# Mutating a minibinder against fungal LSm8

The target was the fungal U6 snRNA-associated Sm-like protein LSm8.

Target sequence: MSSLQGYMEQRVLLVTQDGRVLLGTLRGYDALGSLVLSHCIERIFSTDAGVEEVPLGVYVLRGDSISLVGDIDVERDRKIDWSSLHAEPIPFTKHL

Starting minibinder: MSEEIEEKLKELKEKYGVDEIEELEIPAIDKNGEGVLIIIYIYHNGKSKVFQFLAQNVEKFIDEVEEIIKKLQ

Predicted starting complex, target first:
């Protein structure tokens, strides 16, 4: 995993070990890799309805719960019509 | 689709000497039909990028990945 300092004040996408997908602006981190995000949203996937984007605001995430984090490509992310997309939930992800 | 994506990503990783490519494929459907939502992580030259892509065309997805890899060099 690259240095988190390079992601400070950047929009990041995270996948947690239990399969949650989060987007937020990186505001801080500690030596254990725990993150503070602002304007955080969670994308909730289901086959029964379109993806729901739930605002979480300022959100703190433990470093040991993170499977994946990276700088998001905002332009490509915007191309998806999330409200019309039906997708299976993510059951488990590999910790990176 | 999944087997083709994995092979083509492996080819790109070798072609550019990419440090890491990881992807998750999720069956999905939107108004345009069935496809695969892909969450892809690329780590190259000390930098990473992650994005989500609804793949209904494998070649378009691979072109997008290649474009990102070129920008990370």
């Amino acid at each position: 995993m690259s240095s988190l300092q390079g992601y400070m004040e950047q929009r990041v996408l995270l996948v947690t070990q239990d399969g949650r997908v989060l987007l937020g602006t990186l505001r801080g981190y500690d030596a254990l890799g725990s993150l503070v995000l602002s304007h955080c949203i969670e994308r909730i996937f289901s086959t029964d309805a379109g993806v729901e984007e739930v605002p979480l605001g300022v959100y703190v995430l433990r470093g040991d719960s993170i499977s994946l984090v990276g700088d998001i490509d905002v332009e490509r992310d915007r191309k998806i019509d999330w409200s019309s997309l039906h997708a299976e939930p993510i059951p488990f992800t590999k910790h990176l | 689709m999944s087997e083709e994506i994995e092979e083509k990503l492996k080819e790109l990783k070798e072609k550019y000497g990419v440090d890491e490519i990881e992807e998750l494929e999720i069956p999905a459907i939107d108004k345009n039909g069935e496809g695969v939502l892909i969450i892809i992580y690329i780590y190259h030259n000390g930098k990473s990028k992650v994005f989500q892509f609804l793949a209904q065309n494998v070649e378009k997805f691979i072109d997008e990945v290649e474009e990102i890899i070129k920008k990370l060099q």

All structures and outcomes here were computed, and none was measured.

## 1. Glu22→Asp and Leu24→Ala

In the binder's first strand, Glu22 grazed the target's Leu96 and Leu24 rested against its Ile90. Introducing Asp and Ala was predicted to lower binding, so the starting design remained the baseline, the best design so far. Neither shorter side chain held a steady contact, and the binder's Pro27 lost its backbone hydrogen bond to the target's Glu88. Either mutation may have loosened the grip on the target's tail.

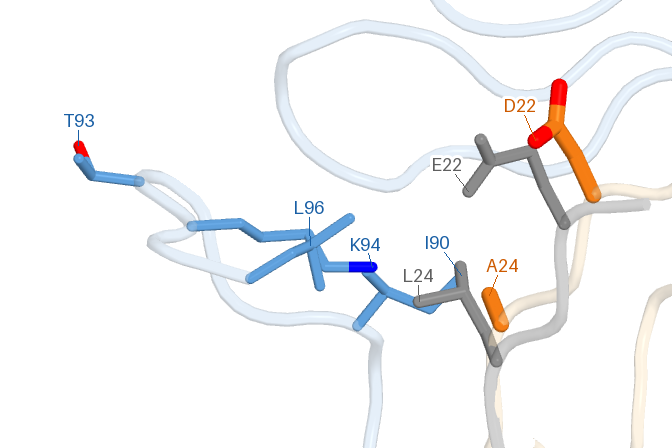
Glu22→Asp and Leu24→Ala near target Ile90 and Leu96, with old side chains gray, new ones orange and target residues blue. The close-ups each come from a single predicted structure, whose polar contacts are dashed; some don't hold up in repeat predictions, and the text doesn't count them.

## 2. Leu54→Glu

Leu54, in the binder's third strand, lay against the target's Leu85. According to the prediction, the Glu variant bound worse than the baseline, and it was dropped. Glu still reached Leu85, but a charged group is probably a poor partner for that hydrophobic side chain.

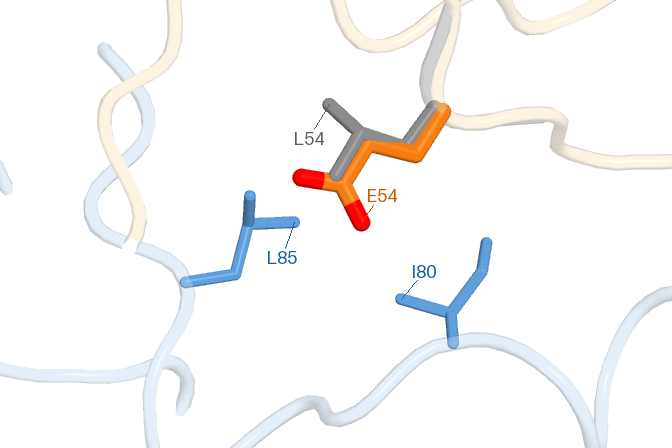
Leu54→Glu beside target Ile80 and Leu85.

## 3. Tyr43→Val, Phe51→Met and Glu64→Ser

The binder's Tyr43 touched the target's Ser2, while Phe51 and Glu64 both met its Arg76, Glu64 through a salt bridge. The predicted effect of the three mutations was weaker binding, and none was kept. The complex could not be modelled reliably. Ser cannot form a salt bridge, but the cause may have lain with any of them.

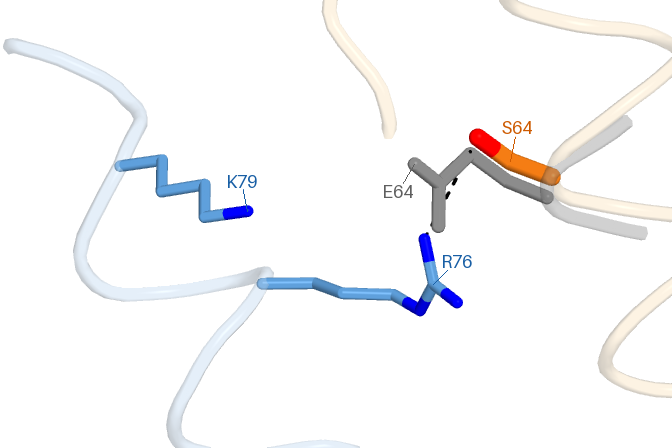
Glu64→Ser near target Arg76 and Lys79.

## 4. Lys10→Leu, Leu24→Ala and Tyr43→Glu

Lys10, in the binder's first helix, had no lasting contact, while Leu24 touched the target's Ile90 and Tyr43 its Ser2. This variant was predicted to bind better and became the baseline.

Leu10 brushed the target's Leu96, Ala24 met its Thr93, and Glu43 only skimmed its Ser2. The binder's Glu6 and Leu9 also reached Leu96, and Glu6 formed a salt bridge with the target's Lys94. Recruiting the helix to hold the tail may have helped, though no mutation was isolated. Leu24→Ala had now appeared in both a predicted loss and a predicted gain.

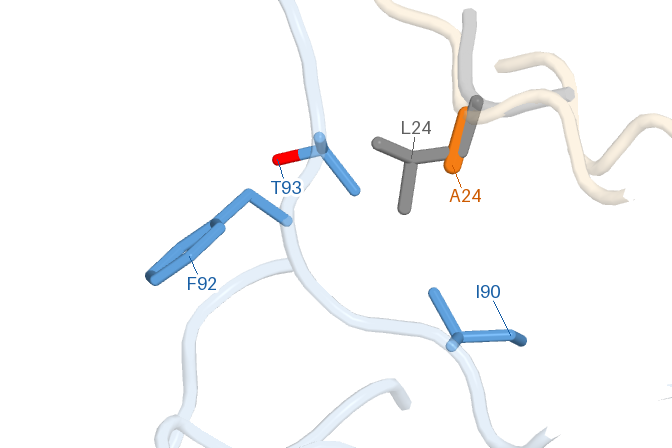
Leu24→Ala near target Ile90, Phe92 and Thr93.

## 5. Ile68→Tyr

Ile68, in the binder's second helix, leaned on the target's Arg76. In a word, the forecast for Tyr was "worse", so the baseline stood. Tyr made no consistent contact, and the binder's Ile39 lost the target's Val15. The bulky ring probably fitted poorly beside Arg76.

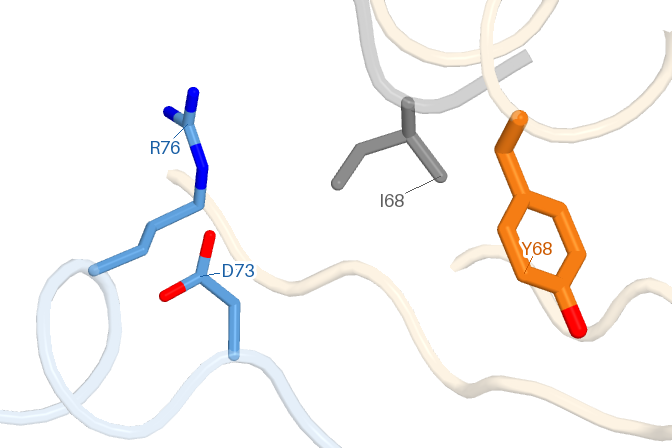
Ile68→Tyr near target Asp73 and Arg76.

## 6. Asp30→Glu and Leu37→Val

The binder's Asp30 touched the target's Ser84 and Leu85, and Leu37, in the second strand, sat against its Phe45 and Leu85. Predicted affinity went sharply down, and both mutations were discarded. No dependable pose emerged. Val may have been too short to fill the hydrophobic patch, although Asp30→Glu could also have been responsible.

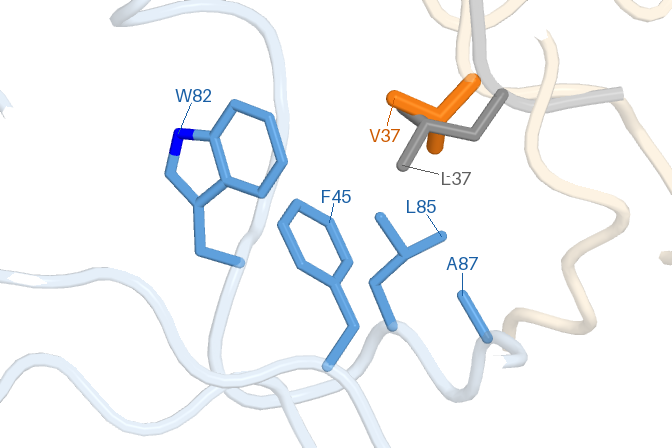
Leu37→Val among target Phe45, Trp82, Leu85 and Ala87.

## 7. Glu23→Met and Ile68→Glu

The binder's Glu23 made a backbone hydrogen bond with the target's Lys94 and touched its Leu96, while Ile68 still leaned on its Arg76. Introducing Met and Glu was expected to raise binding, and both joined the baseline.

Met23 kept the same contacts, offering Leu96 a more hydrophobic neighbor. Glu68 added a salt bridge to Arg76, despite lying near the target's negatively charged Asp73. Either improvement in chemistry could have accounted for the gain.

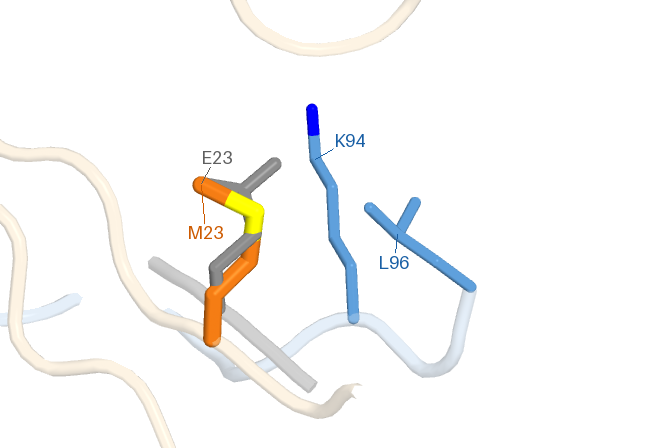
Glu23→Met beside target Lys94 and Leu96.

## 8. Phe51→Val

In this baseline, the ring of the binder's Phe51 lay against the target's Asp73. According to the prediction, the Val variant bound far worse, so Phe stayed. Val touched the target's Arg76 instead, and the binder's Lys49 lost its contact with the target's Asp71 and its salt bridge to Asp73. The ring may have been bracing this stretch of the interface.

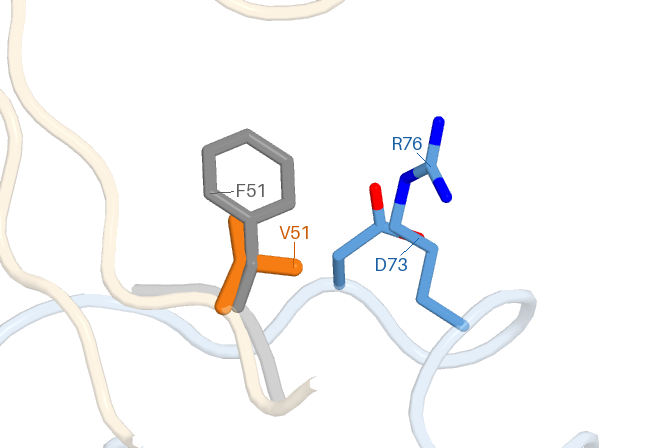
Phe51→Val near target Asp73 and Arg76.

## 9. Lys49→Trp

Lys49, in the binder's third strand, touched the target's Asp71 and formed a salt bridge with its Asp73. The predicted effect of Trp was much weaker binding, and it was set aside. Trp only grazed the target's Gly70 and Asp71. A large neutral ring apparently could not replace a positive charge beside two acidic residues.

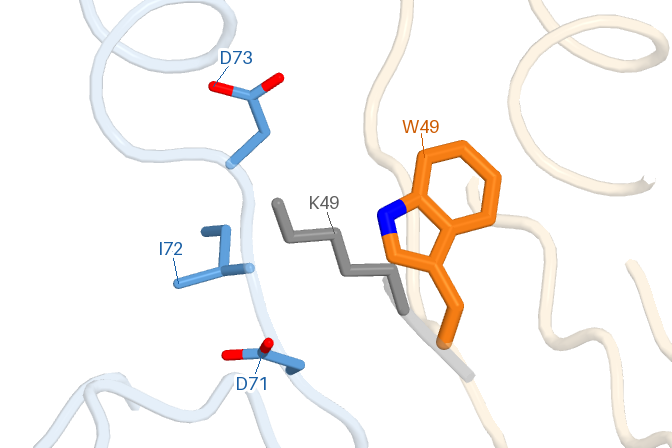
Lys49→Trp beside target Asp71, Ile72 and Asp73.

## 10. Glu25→Gln, Leu37→Thr and Glu68→Lys

The binder's Glu25 and Glu68 formed salt bridges with the target's Lys94 and Arg76, respectively, and Leu37 nestled against its Phe45, Trp82 and Leu85. This variant was modelled as a far poorer binder, leaving the baseline unchanged.

Its placement on the target was uncertain. Each mutation had a plausible cost: Gln removed a charge, Thr brought a smaller, polar group to a hydrophobic patch, and Lys risked repelling Arg76.

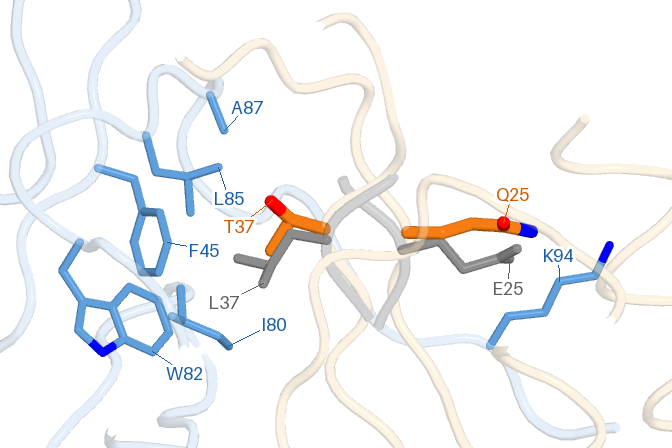
Leu37→Thr and Glu25→Gln with target Phe45, Trp82, Leu85 and Lys94.

## 11. Ala28→Ile and Ile39→Leu

The binder's Ala28 sat against the target's Leu85 and Ala87, and Ile39 against its Val15. Summed up briefly, the prediction was "much worse", and neither mutation was kept.

Ile28 retained both partners, but Leu39 only brushed the target's Leu13, Val15 and Leu68. The binder's Ile26 also lost the target's Ala87 and Glu88. Extra bulk at position 28 or the altered branching at 39 may have disturbed a close fit.

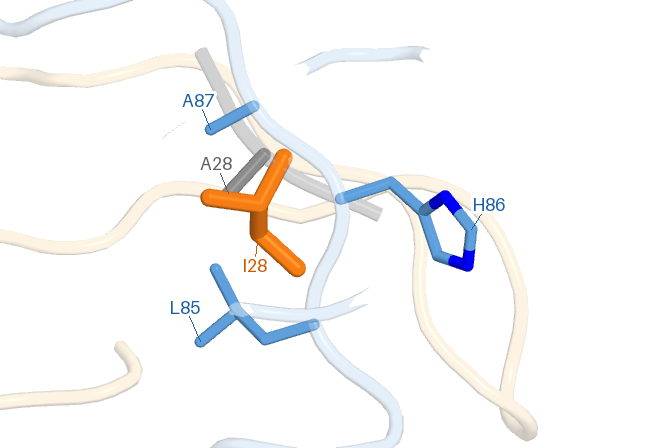
Ala28→Ile beside target Leu85, His86 and Ala87.

## 12. Ile29→Arg and Phe51→Tyr

The binder's Ile29 shared a backbone hydrogen bond with the target's His86, and Phe51 touched its Asp73. Predicted affinity went up, making this the new baseline.

Arg29 kept that bond, lay against His86 and hydrogen-bonded to the backbone of the target's Thr47. Tyr51 preserved the ring contact with Asp73. Arg's longer reach may have helped, as may Tyr's more polar ring, but their effects were not separated.

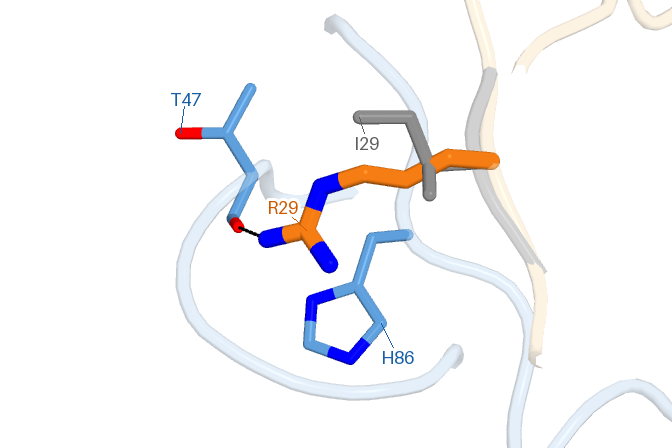
Ile29→Arg near target Thr47 and His86.

## 13. Gln52→Val

Gln52, in the binder's third strand, touched the target's Leu13 and Trp82 and hydrogen-bonded to its Arg43 and Asp77. Introducing Val was predicted to raise binding, and it was carried into the baseline.

Val gave up the hydrogen bonds and settled against the target's Ile80 and Trp82, while the binder's Lys49 gained a salt bridge with the target's Asp71. A compact hydrophobic group seemed to suit this pocket better than a polar amide, which must shed water to be buried.

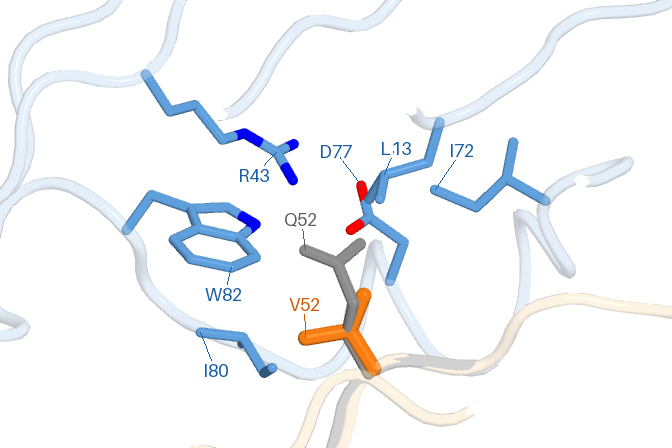
Gln52→Val among target Leu13, Arg43, Asp77, Ile80 and Trp82.

## 14. Glu6→Gln and Val52→Tyr

The binder's Glu6 formed a salt bridge with the target's Lys94, and Val52 touched its Ile80 and Trp82. According to the prediction, this variant bound far worse, and it was dropped.

Gln6 kept a hydrogen bond to Lys94, but the salt bridges to it from binder positions 6 and 25 both disappeared. Tyr52 additionally reached the target's Leu13 and Ile72, while the binder's Ile39 and Val50 lost the target's Val15 and Leu68, respectively. Lost charge pairing, crowding by the ring, or both may have been responsible.

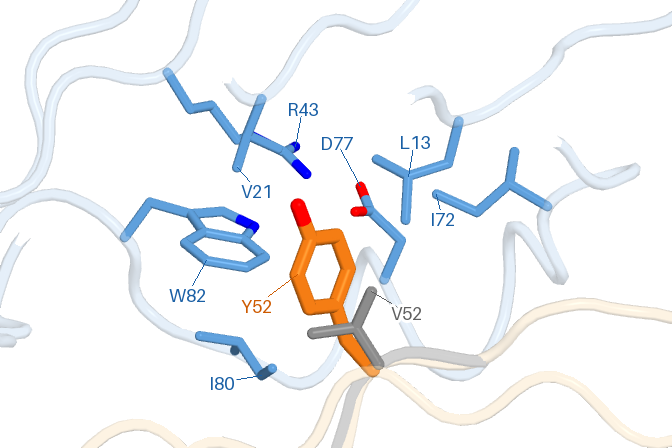
Val52→Tyr among target Leu13, Ile72, Ile80 and Trp82.

## 15. Arg29→Tyr

In the current baseline, the binder's Arg29 lay against the target's His86 and shared a backbone hydrogen bond with it. With Tyr, predicted binding was neither stronger nor weaker, so Arg stayed. Tyr kept those contacts and added hydrogen bonds to His86 and the backbone of the target's Thr47. A positive charge therefore seemed unnecessary here.

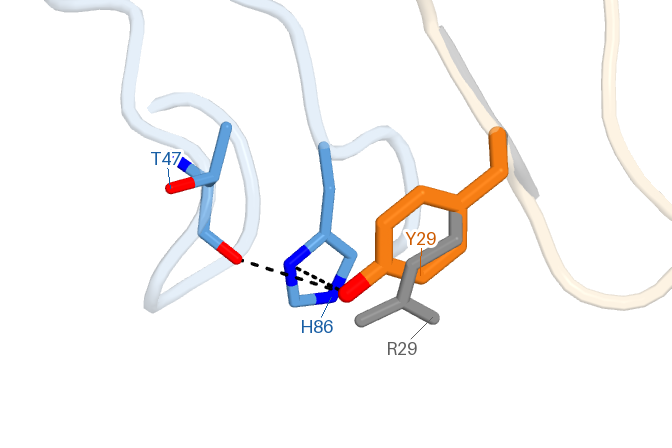
Arg29→Tyr near target Thr47 and His86.

## 16. Val50→Ile

The binder's Val50 touched the target's Leu13, Leu68 and Gly70, and its backbone hydrogen-bonded to the target's Asp71 and Asp73. The Ile variant was modelled as binding about equally well and was not adopted. Ile preserved all of this and reached the target's Val69, suggesting room for an extra carbon but little reward for it.

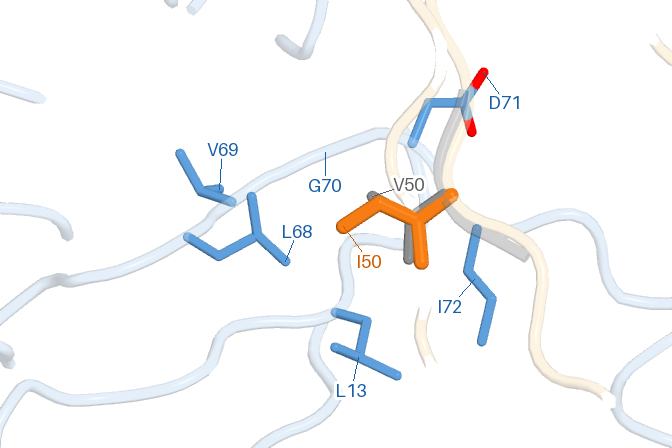
Val50→Ile beside target Leu13, Leu68, Val69 and Gly70.

## 17. Val52→Pro

The binder's Val52 rested on the target's Ile80 and Trp82. In a word, the prediction for Pro was "neutral", and Val remained. Pro kept both partners and also touched the target's Arg76 and Asp77. Proline often disrupts strands, but its small nonpolar ring apparently served this pocket about as well as Val.

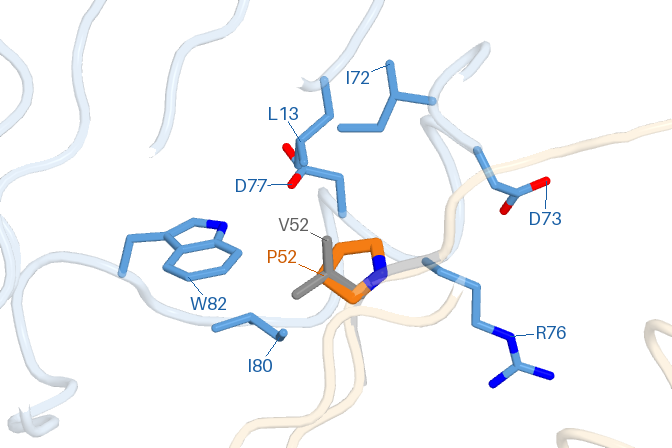
Val52→Pro among target Arg76, Asp77, Ile80 and Trp82.

## 18. Glu22→Arg

The binder's Glu22 lay against the target's His95. Predicted affinity stayed essentially flat, and the baseline held. Arg retained that contact and added a hydrogen bond to the backbone of the target's Ser67. Either charge seemed acceptable on a long side chain here.

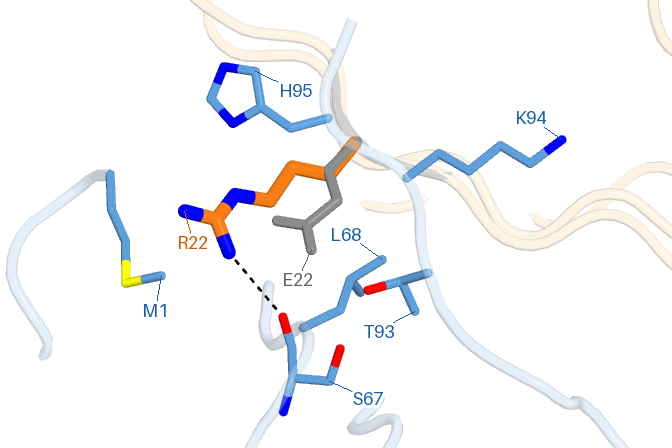
Glu22→Arg near target Ser67 and His95.

## The final design

Variant 13 was the best overall, with a confidently modelled interface and far better predicted binding than the start. It carried Lys10→Leu, Glu23→Met, Leu24→Ala, Ile29→Arg, Tyr43→Glu, Phe51→Tyr, Gln52→Val and Ile68→Glu.

Final sequence: MSEEIEEKLLELKEKYGVDEIEMAEIPARDKNGEGVLIIIYIEHNGKSKVYVFLAQNVEKFIDEVEEEIKKLQ

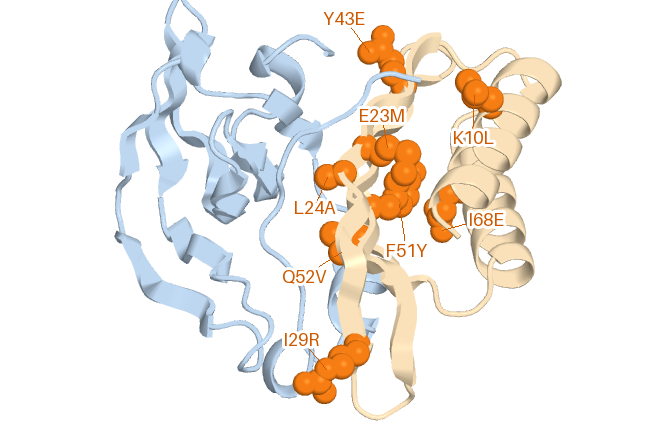
The final complex, with the target pale blue, the binder pale orange and mutated side chains as orange spheres.

## What LSm8 wants from a binder

The predictions favored a framework of backbone hydrogen bonds, joining binder positions 21, 23, 27 and 29 to the target's tail and position 50 to its Asp71 and Asp73. Around the target's Leu96, they favored designs with hydrophobic binder residues at 9, 10, 21 and 23.

Elsewhere, modelled binding depended on fit. The best binder had Ile26 and Leu37 against the target's Phe45, Ala28 and Leu54 against its Leu85, and Ile39 against its Val15. Val or Ile suited binder position 50, an aromatic ring suited 51, and compact Val or Pro suited 52. Positions 22 and 29 tolerated changes in charge.

Complementary charges completed the favored design: binder Lys49 near the target's Asp71 and Asp73, glutamates at 64, 67 and 68 for its Arg76, and glutamates at 6 and 25 for its Lys94.

The clearest mutations to avoid, each predicted to weaken binding on its own, were Trp at binder position 49, Val at 51, Glu at 54 and Tyr at 68. The predictions also argued against shrinking Leu37, enlarging Ala28, reshaping Ile39, placing Tyr at 52 or removing the salt-bridging glutamates, though those changes were only tested in combinations.